The surface this nanobody covers is a mostly helical patch of exposed hydrophobic side chains and charged residues, toward the C-terminus of its target. That target is a ribbon-helix-helix CopG domain-containing protein from unclassified Candidatus Micrarchaeota, possibly just one domain of it.

Target sequence: MVCLRLPEEIQRELKLESKQADQDRSALIRELLTSGLKARRLERALALYAQTRISLGRAAEKAGISLWEAIAEAQKRGLPSHYSAADLDEDIATAEK

Starting nanobody: QVQLVESGGGLVQAGGSLRLSCTASGYDFSELLMAWYRQAPGKERELVAAIPPNNIIIYADSVKGRFTISRDNTKNTVSLQMDSLKPEDTAVYYCNAVLELKDTGGVRRFWGQGTQVTVSS

Predicted starting complex, target first:
Amino acid sequence: MVCLRLPEEIQRELKLESKQADQDRSALIRELLTSGLKARRLERALALYAQTRISLGRAAEKAGISLWEAIAEAQKRGLPSHYSAADLDEDIATAEK
Amino acid sequence: QVQLVESGGGLVQAGGSLRLSCTASGYDFSELLMAWYRQAPGKERELVAAIPPNNIIIYADSVKGRFTISRDNTKNTVSLQMDSLKPEDTAVYYCNAVLELKDTGGVRRFWGQGTQVTVSS
């Protein structure tokens, strides 16, 4: 069991969001935390890819997303420095193993 | 086993247009990344354009603004519209399908036999 104190503004936002979604407040908080932790895993995995420490396929696995989603994120973020057709060809070739 | 059949190649004058088509069978087309590669004589095969299942399209810099890749999941077809063609675009063009192996994070590739595109000056 984990207990924490939230700022009043955050509590107000959670109450509003809970009403709009017709959702239990505890369930909403769990969902938001799960999403936030997933986003952090993605950020760390893509950082390793950008540093050429892991392949894009491995980054996708670590982040819990498909290879196609990882390619989209790399392109969107301009990774490793500018995601090009050559980068795609190399990442696909590496994943072919 | 994915089977790929290309069509649409031919001879065209510089500045002209061609549309390549590739039909896939033997797997759920909507799950495949579809791509066009080309290989000119004496050169290595290079990626021209790719369209993954999530439709985040990637083009080689040399063809941006001139070529357009598209897919029709109801007809299991990927197309490459090639406008403002140059002699440098002369090559054999290959359709390529890429399947993600969800268990391992790897992929499997399938290739068509290729179609010749020749651009005269």

All structures and binding changes here are predictions, not measurements. Numbering runs sequentially along each chain, without an antibody scheme. Substitutions are always in the binder, and each candidate is built on and compared with the working design, the best so far.

At the start, binder Leu33, Pro53, Val98 and Glu100 surround target Trp68. Framework residues Tyr37 and Leu47 meet target Asp89, CDR2 lies along target Gln75, and CDR3 reaches target Ala95 and Glu96.

## Candidate 1: position 100

The p.Glu100Pro change is predicted to help binding. The old CDR3 glutamate touches target Ser66, Leu67 and Trp68 and hydrogen-bonds to the Leu67 backbone, whereas proline keeps only Trp68. Binder Arg109 loses its salt bridge to target Glu96, but Leu101 and the Val107 backbone now reach target Lys97. Proline's ring may hold the loop in a useful shape. This becomes the working design.

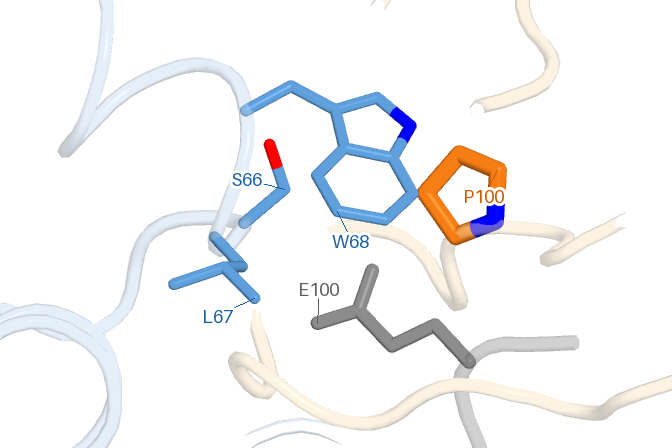
Close-up of p.Glu100Pro with Ser66, Leu67 and Trp68, showing the old side chain in gray, the new one in orange and target residues in blue. The close-ups each come from a single predicted structure, whose polar contacts are dashed; the text goes by what most predictions agree on, which may be fewer bonds.

## Candidate 2: positions 31, 54 and 105

In the p.Glu31Phe + p.Asn54Ala + p.Gly105Trp variant, the predicted interaction is about the same. Position 31 in CDR1 bonds to target Trp68 through its backbone, which survives the swap, and position 54 in CDR2 is marginal either way. Trp105 replaces glancing contacts with packing on target Glu61 and a backbone hydrogen bond to Lys97. With no net gain, the working design stays.

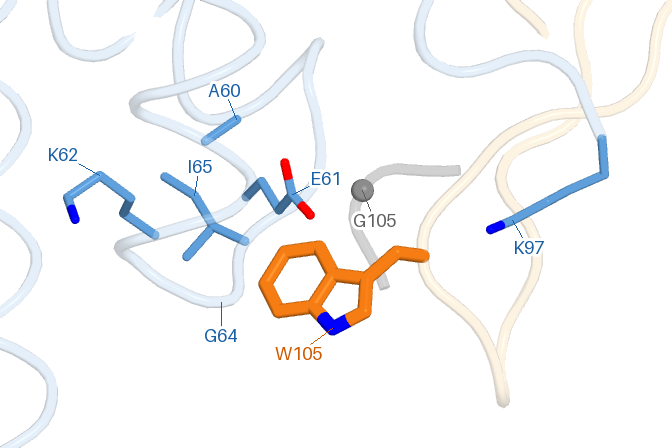
p.Gly105Trp near target Ala60, Glu61, Ile65 and Lys97, with the old binder laid onto the new pose.

## Candidate 3: position 33

Now, when it comes to p.Leu33Tyr, predicted binding gets much worse. The CDR1 leucine rests against target Trp68 and Ile92, and a larger ring with a polar tip may not fit there. That is tentative, since the variant has no reliable pose. Leucine stays.

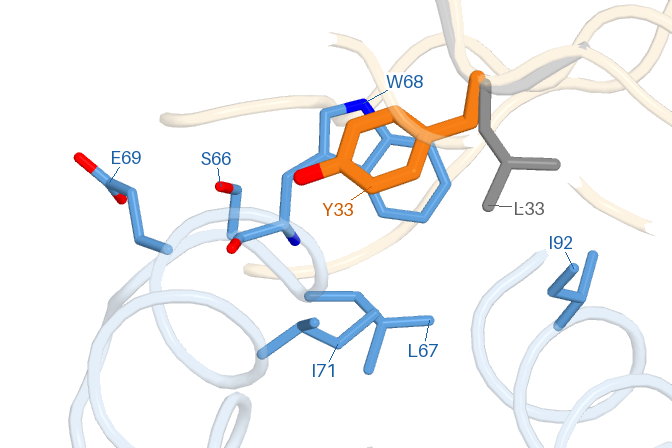
p.Leu33Tyr laid onto the earlier pose, near target Leu67, Trp68, Ile71 and Ile92.

## Candidate 4: positions 100, 104 and 109

Next is p.Pro100Ile + p.Thr104Arg + p.Arg109Phe. Predicted call: greatly reduces binding. These CDR3 substitutions replace the proline on target Trp68, a threonine grazing target Glu61 and Lys97, and the arginine lying on target Ile92 and Glu96. The complex cannot be modelled with confidence and no single culprit can be named. None is kept.

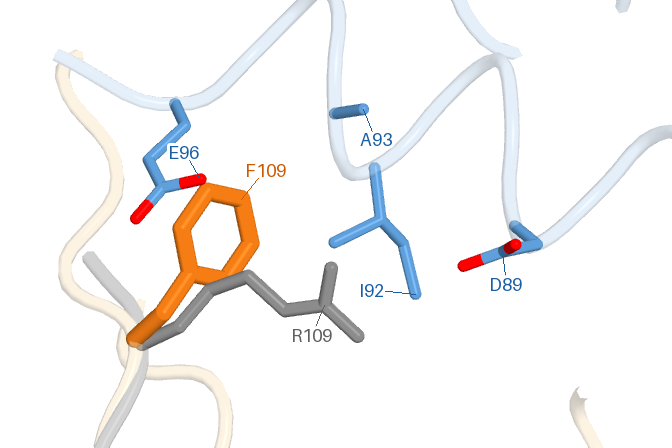
p.Arg109Phe laid onto the earlier pose, with target Asp89, Ile92, Ala93 and Glu96.

## Candidate 5: positions 32, 53 and 105

Provided p.Leu32Arg + p.Pro53Arg + p.Gly105Tyr is present, the binder's hold is expected to loosen. Position 32 has no consistent contact either way, and Tyr105 reaches target Glu61. Arg53 only brushes target Ala72, where proline sat against Trp68. Binder Glu31 and Pro100 also leave that tryptophan. Their loss plausibly outweighs Val107 arriving there and Arg109 regaining target Glu96 as a salt-bridge partner. The set is dropped.

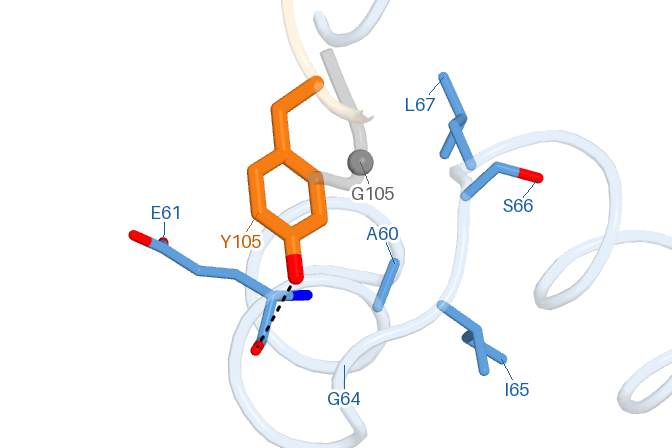
p.Gly105Tyr with target Ala60, Glu61 and Gly64 through Leu67.

## Candidate 6: positions 52, 56 and 106

The p.Pro52Phe + p.Ile56Ser + p.Gly106Asp change is predicted to improve binding. In CDR2, Phe52 fits against target Trp68, Ile71 and Leu88, a hydrophobic group the proline never steadily reached, while Ser56 gives up packing on target Gln75. In CDR3, Asp106 forms a salt bridge with target Lys97. Binder Leu33 also gains target Leu88, and Val107 gains target Leu67. This comparison cannot divide the credit, and all three enter the working design.

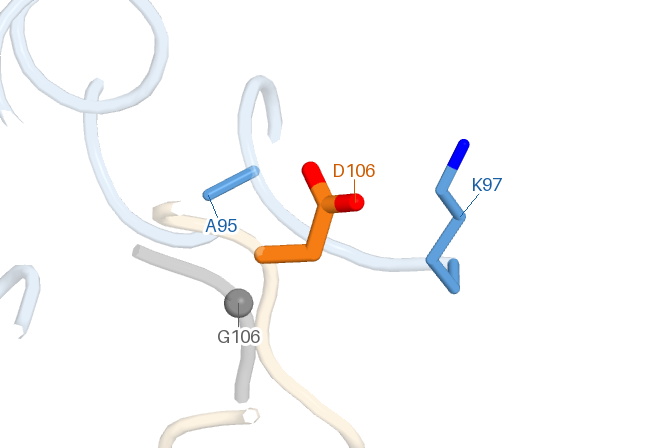
p.Gly106Asp with target Ala95 and Lys97.

## Candidate 7: position 106

In the p.Asp106Gly variant, predicted binding is essentially preserved. Restoring glycine removes the salt bridge to target Lys97, and binder Arg109 loses one to target Asp89. Such ion pairs may earn little because water also satisfies their charges. Asp106 stays, but seems not to explain the preceding gain.

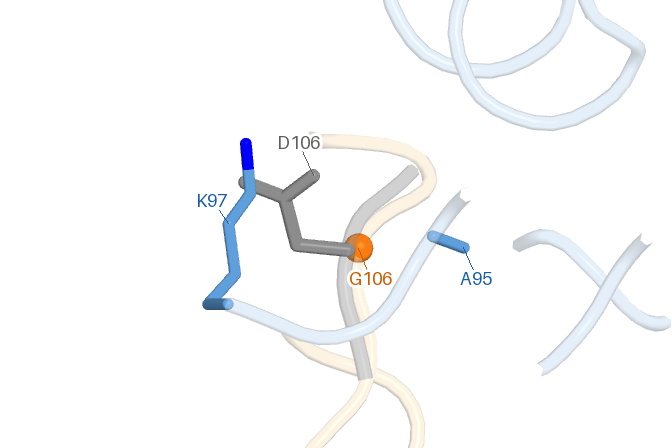
p.Asp106Gly with target Ala95 and Lys97.

## Candidate 8: position 56

As for p.Ser56Ile, modelled binding gets worse. Serine has no regular partner here, and the restored isoleucine only skims target Gln75, while binder Arg109 loses its bridge to target Asp89. That bridge also disappears in candidate 7 without penalty, so the contacts explain little. The reversal does suggest that serine contributes to candidate 6, and it is retained.

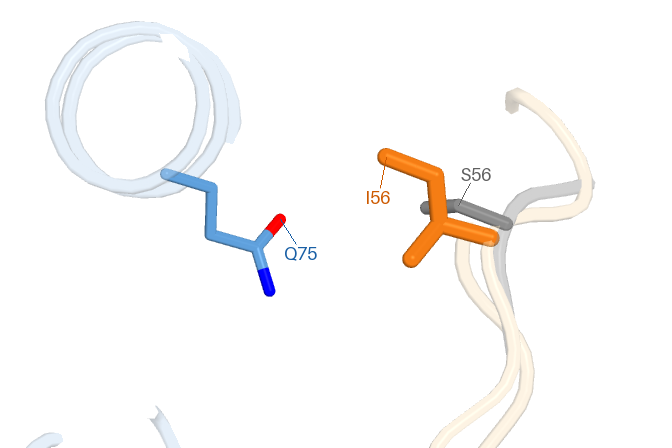
p.Ser56Ile beside target Gln75.

## Candidate 9: position 57

Here we look at p.Ile57Thr. Predicted call: does next to nothing to binding. Neither side chain at this CDR2 position has a lasting target contact, which probably explains why a more polar residue is tolerated. Isoleucine stays.

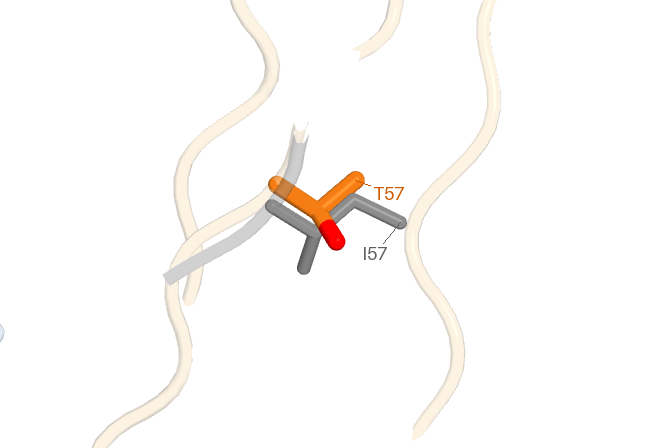
p.Ile57Thr, with no target residue close enough to be drawn.

## Candidate 10: position 109

With p.Arg109Gln present, the binder's grip is expected to hold. Glutamine still lies on target Ile92 and Glu96, and trades the Asp89 salt bridge for a hydrogen bond to Glu96. A long side chain with a polar end appears sufficient, even without charge. The working design keeps arginine.

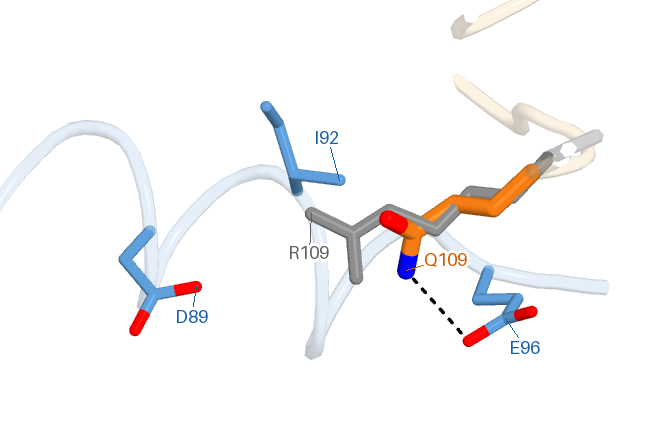
p.Arg109Gln with target Asp89, Ile92 and Glu96.

## Candidate 11: positions 53, 105 and 107

The p.Pro53Ala + p.Gly105Glu + p.Val107Asp change is predicted to hurt binding badly, and no trustworthy pose emerges. Pro53 normally touches target Trp68, and Gly105 passes near target Glu61. Val107 packs against target Leu67, Ala95 and Glu96 and pairs its backbone with Ala95 and Lys97. Two new carboxylates near target glutamates could cause repulsion, though lost hydrophobic packing could matter too. All three are discarded.

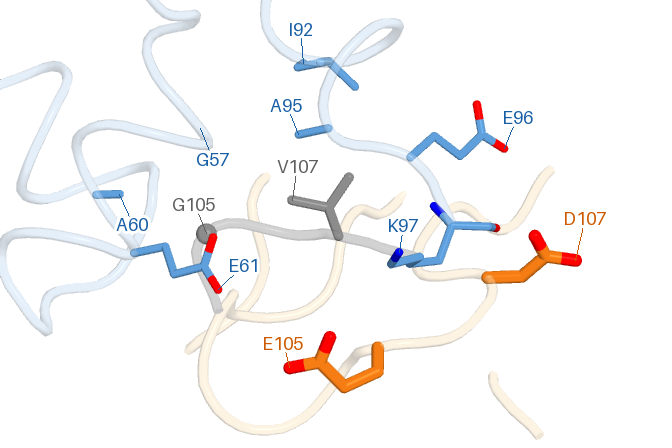
p.Val107Asp and p.Gly105Glu laid onto the earlier pose, near target Glu61, Ile92, Ala95, Glu96 and Lys97.

## Candidate 12: positions 103, 104 and 109

In the p.Asp103Glu + p.Thr104Ile + p.Arg109Leu variant, the predicted interaction is greatly weakened. Position 103 loses its faint contact with target Glu61, and Ile104 packs there instead. Leu109 still covers target Ile92 and Glu96 but cannot bond to either nearby carboxylate. Binder Leu33 and Val107 also lose target Leu88 and Leu67, respectively. Hydrophobic groups may suit these acidic spots poorly, but no substitution is isolated. The working design stands.

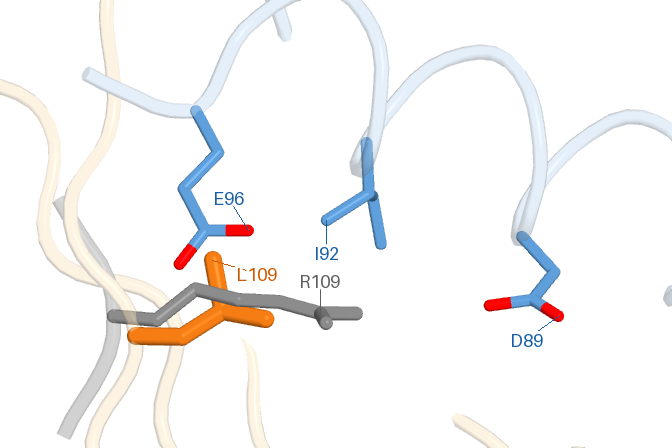
p.Arg109Leu with target Asp89, Ile92 and Glu96.

## Candidate 13: position 100

When it comes to p.Pro100Leu, predicted binding gets far worse. Leucine still touches target Trp68, yet binder Glu31 loses its bond to that residue, Leu33 leaves target Leu88, and Asp106 stops packing on target Lys97. Such scattered losses suggest that proline supplies loop geometry that hydrophobicity alone cannot replace. Proline remains.

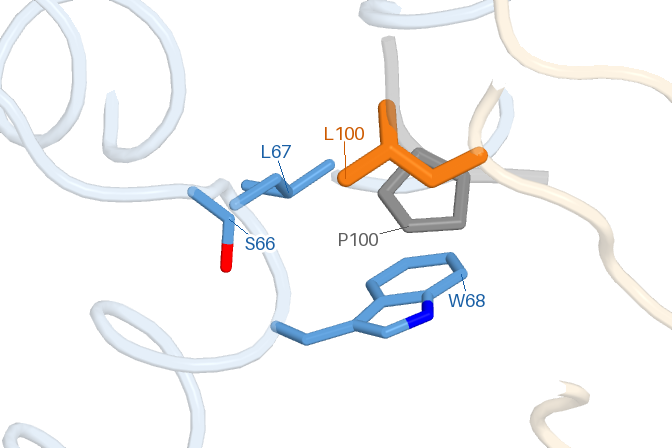
p.Pro100Leu with target Ser66, Leu67 and Trp68.

## Candidate 14: positions 52, 98 and 109

Now take p.Phe52Tyr + p.Val98Tyr + p.Arg109Trp. Predicted call: sharply reduces binding, with no dependable pose. Phe52 ordinarily contacts target Trp68, Ile71 and Leu88, Val98 sits against target Trp68 and Ile92, and Arg109 also covers Ile92. Adding hydroxyls and bulk to this hydrophobic region may overcrowd it, though individual effects are unknown. Nothing carries forward.

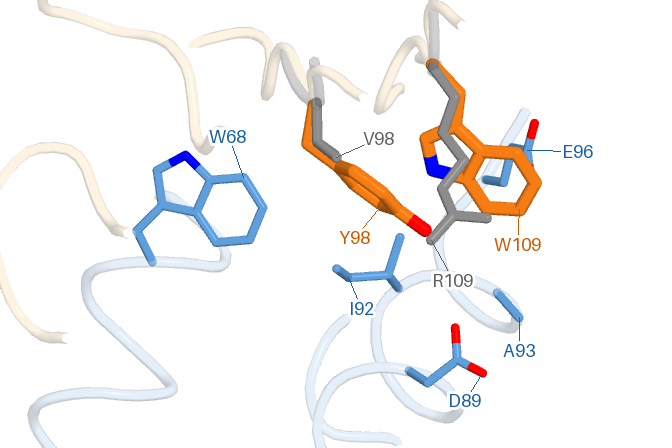
p.Arg109Trp and p.Val98Tyr laid onto the earlier pose, with target Trp68, Asp89, Ile92, Ala93 and Glu96.

## Candidate 15: positions 100, 103 and 106

Provided p.Pro100Asp + p.Asp103Glu + p.Asp106Gly is present, the modelled hold loosens. Asp100 keeps target Trp68 and adds a hydrogen bond to Ser66, while positions 103 and 106 withdraw from target Glu61 and Lys97. Binder Glu31, Leu33 and Val107 each lose a contact. The glycine is neutral alone, and the pattern resembles candidate 13, so losing proline is the likeliest cause, although Glu103 is not excluded. The set is dropped.

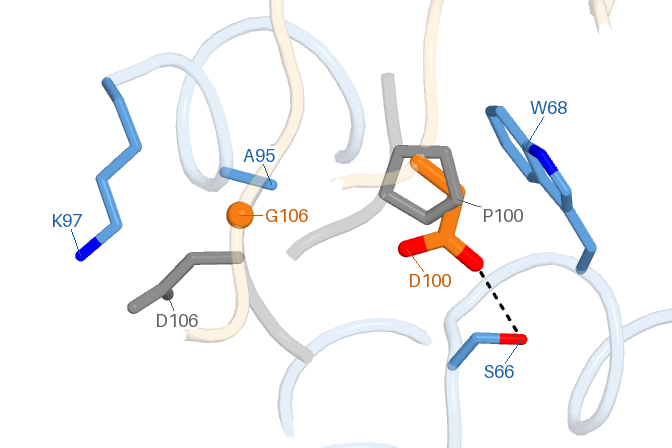
p.Pro100Asp and p.Asp106Gly with target Ser66, Trp68, Ala95 and Lys97.

## Candidate 16: position 50

The p.Ala50Val change is predicted to hurt binding. At the start of CDR2, valine presses on target Leu88, which alanine only grazes. However, binder Leu33 and Leu47 both lose Leu88, and Val107 loses target Leu67. The extra bulk seems to displace its neighbours, so alanine stays.

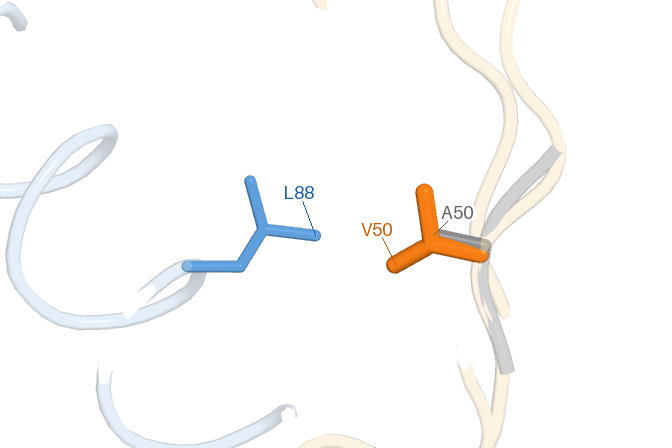
p.Ala50Val beside target Leu88.

## Candidate 17: position 105

In the p.Gly105Asn variant, the predicted interaction is strengthened. Glycine only skirts the target, whereas asparagine packs on target Leu67, hydrogen-bonds to its backbone, and uses its own backbone to bond to target Trp68. Binder Phe52 and Asn54 gain target Ala72, with Asn54 bonding to its backbone. Binder Glu31 and Leu33 lose Trp68, and Leu33 also leaves target Leu88. A compact amide appears to anchor CDR3 as the interface resettles. This becomes the working design.

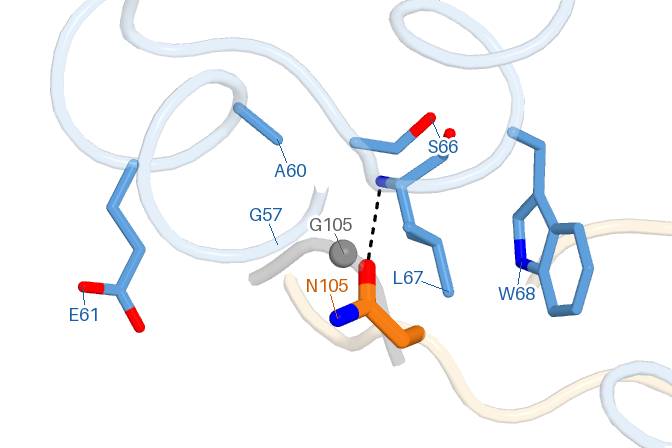
p.Gly105Asn with target Ala60, Glu61, Ser66, Leu67 and Trp68.

## Candidate 18: position 56

Returning to p.Ser56Ile on this background, predicted binding gets worse. Serine now hydrogen-bonds to the target Ala72 backbone and touches Gln75 and Lys76. Isoleucine packs on target Ile71, Ala72 and Gln75 but cannot make that side-chain bond. Binder Phe52 regains target Trp68, but Asn54 loses target Ala72 and Asn105 loses packing on target Leu67. A small polar residue seems to seat CDR2 better on both backgrounds, and serine stays.

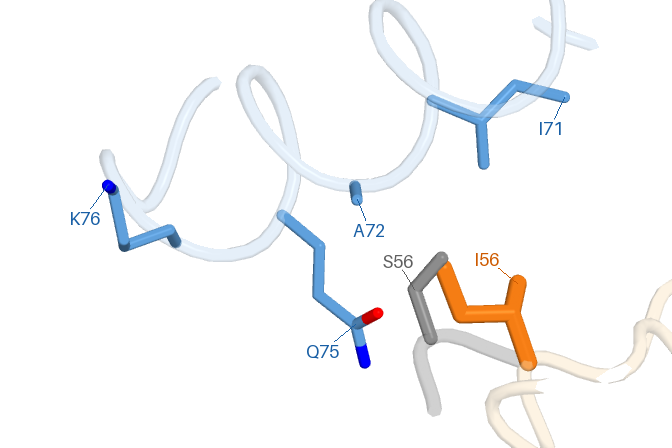
p.Ser56Ile with target Ile71, Ala72, Gln75 and Lys76.

## Candidate 19: positions 57, 58 and 105

Consider p.Ile57Tyr + p.Ile58Val + p.Asn105Gly. Predicted call: reduces binding. Tyr57 finds no steady partner, and the shorter Val58 keeps target Ala85 but loses Gln75 and Tyr83. Glycine gives up the bonds to target Leu67 and Trp68. Binder Phe52 and Asn54 leave target Ala72, while Phe52 and Leu33 return to Trp68. Undoing candidate 17 could account for the decline, so the cost of valine is uncertain. None is kept.

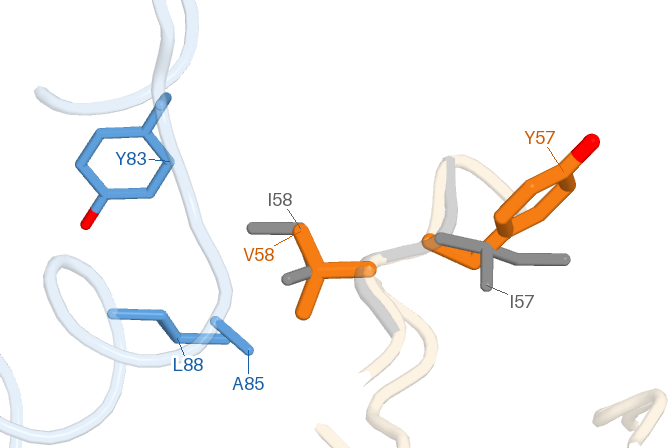
p.Ile58Val and p.Ile57Tyr with target Tyr83, Ala85 and Leu88, the old binder laid onto the new pose.

## What this target wants

The overall best is candidate 17, carrying p.Pro52Phe + p.Ile56Ser + p.Glu100Pro + p.Gly105Asn + p.Gly106Asp. It is predicted to bind far better than the start, with moderate confidence in the modelled interface.

Final nanobody: QVQLVESGGGLVQAGGSLRLSCTASGYDFSELLMAWYRQAPGKERELVAAIFPNNSIIYADSVKGRFTISRDNTKNTVSLQMDSLKPEDTAVYYCNAVLPLKDTNDVRRFWGQGTQVTVSS

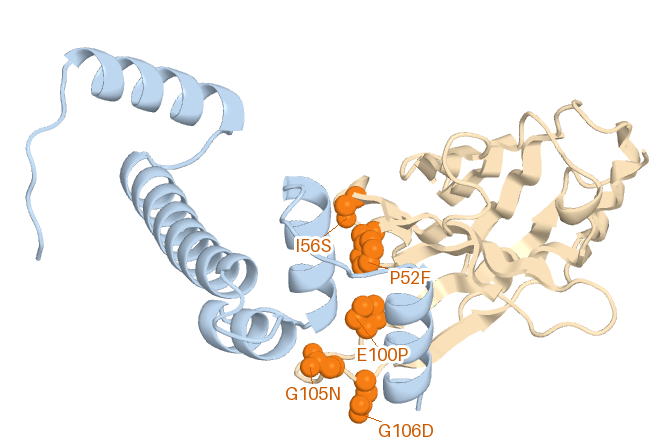
The final complex, with the target pale blue, the binder pale orange and side chains that differ from the start as orange spheres.

The predictions favor closely fitted hydrophobic coverage of target Trp68, Ile71, Leu88 and Ile92, supplied by binder Leu47, Phe52, Val98 and Pro100. Binder Ile58 covers target Gln75, Tyr83 and Ala85, and Tyr37 hydrogen-bonds to target Asp89. Of these, only proline's advantage is isolated by single substitutions.

Around that core, they favor small polar residues that reach the target backbone: Asn105 at target Leu67, and Ser56, alongside Asn54, at target Ala72. Binder Val107 adds backbone pairing with target Ala95 and Lys97. Position 109 accepts arginine or glutamine, and the salt bridges from positions 106 and 109 appear dispensable.

The predictions argue against extra bulk at binder positions 33 and 50, isoleucine at 56, and replacing Pro100. Less certainly, since these come only in combinations, they disfavor acids at 105 and 107, tyrosines at 52 and 98, and hydrophobic residues at 109. A new contact is worth judging by what happens to its neighbours.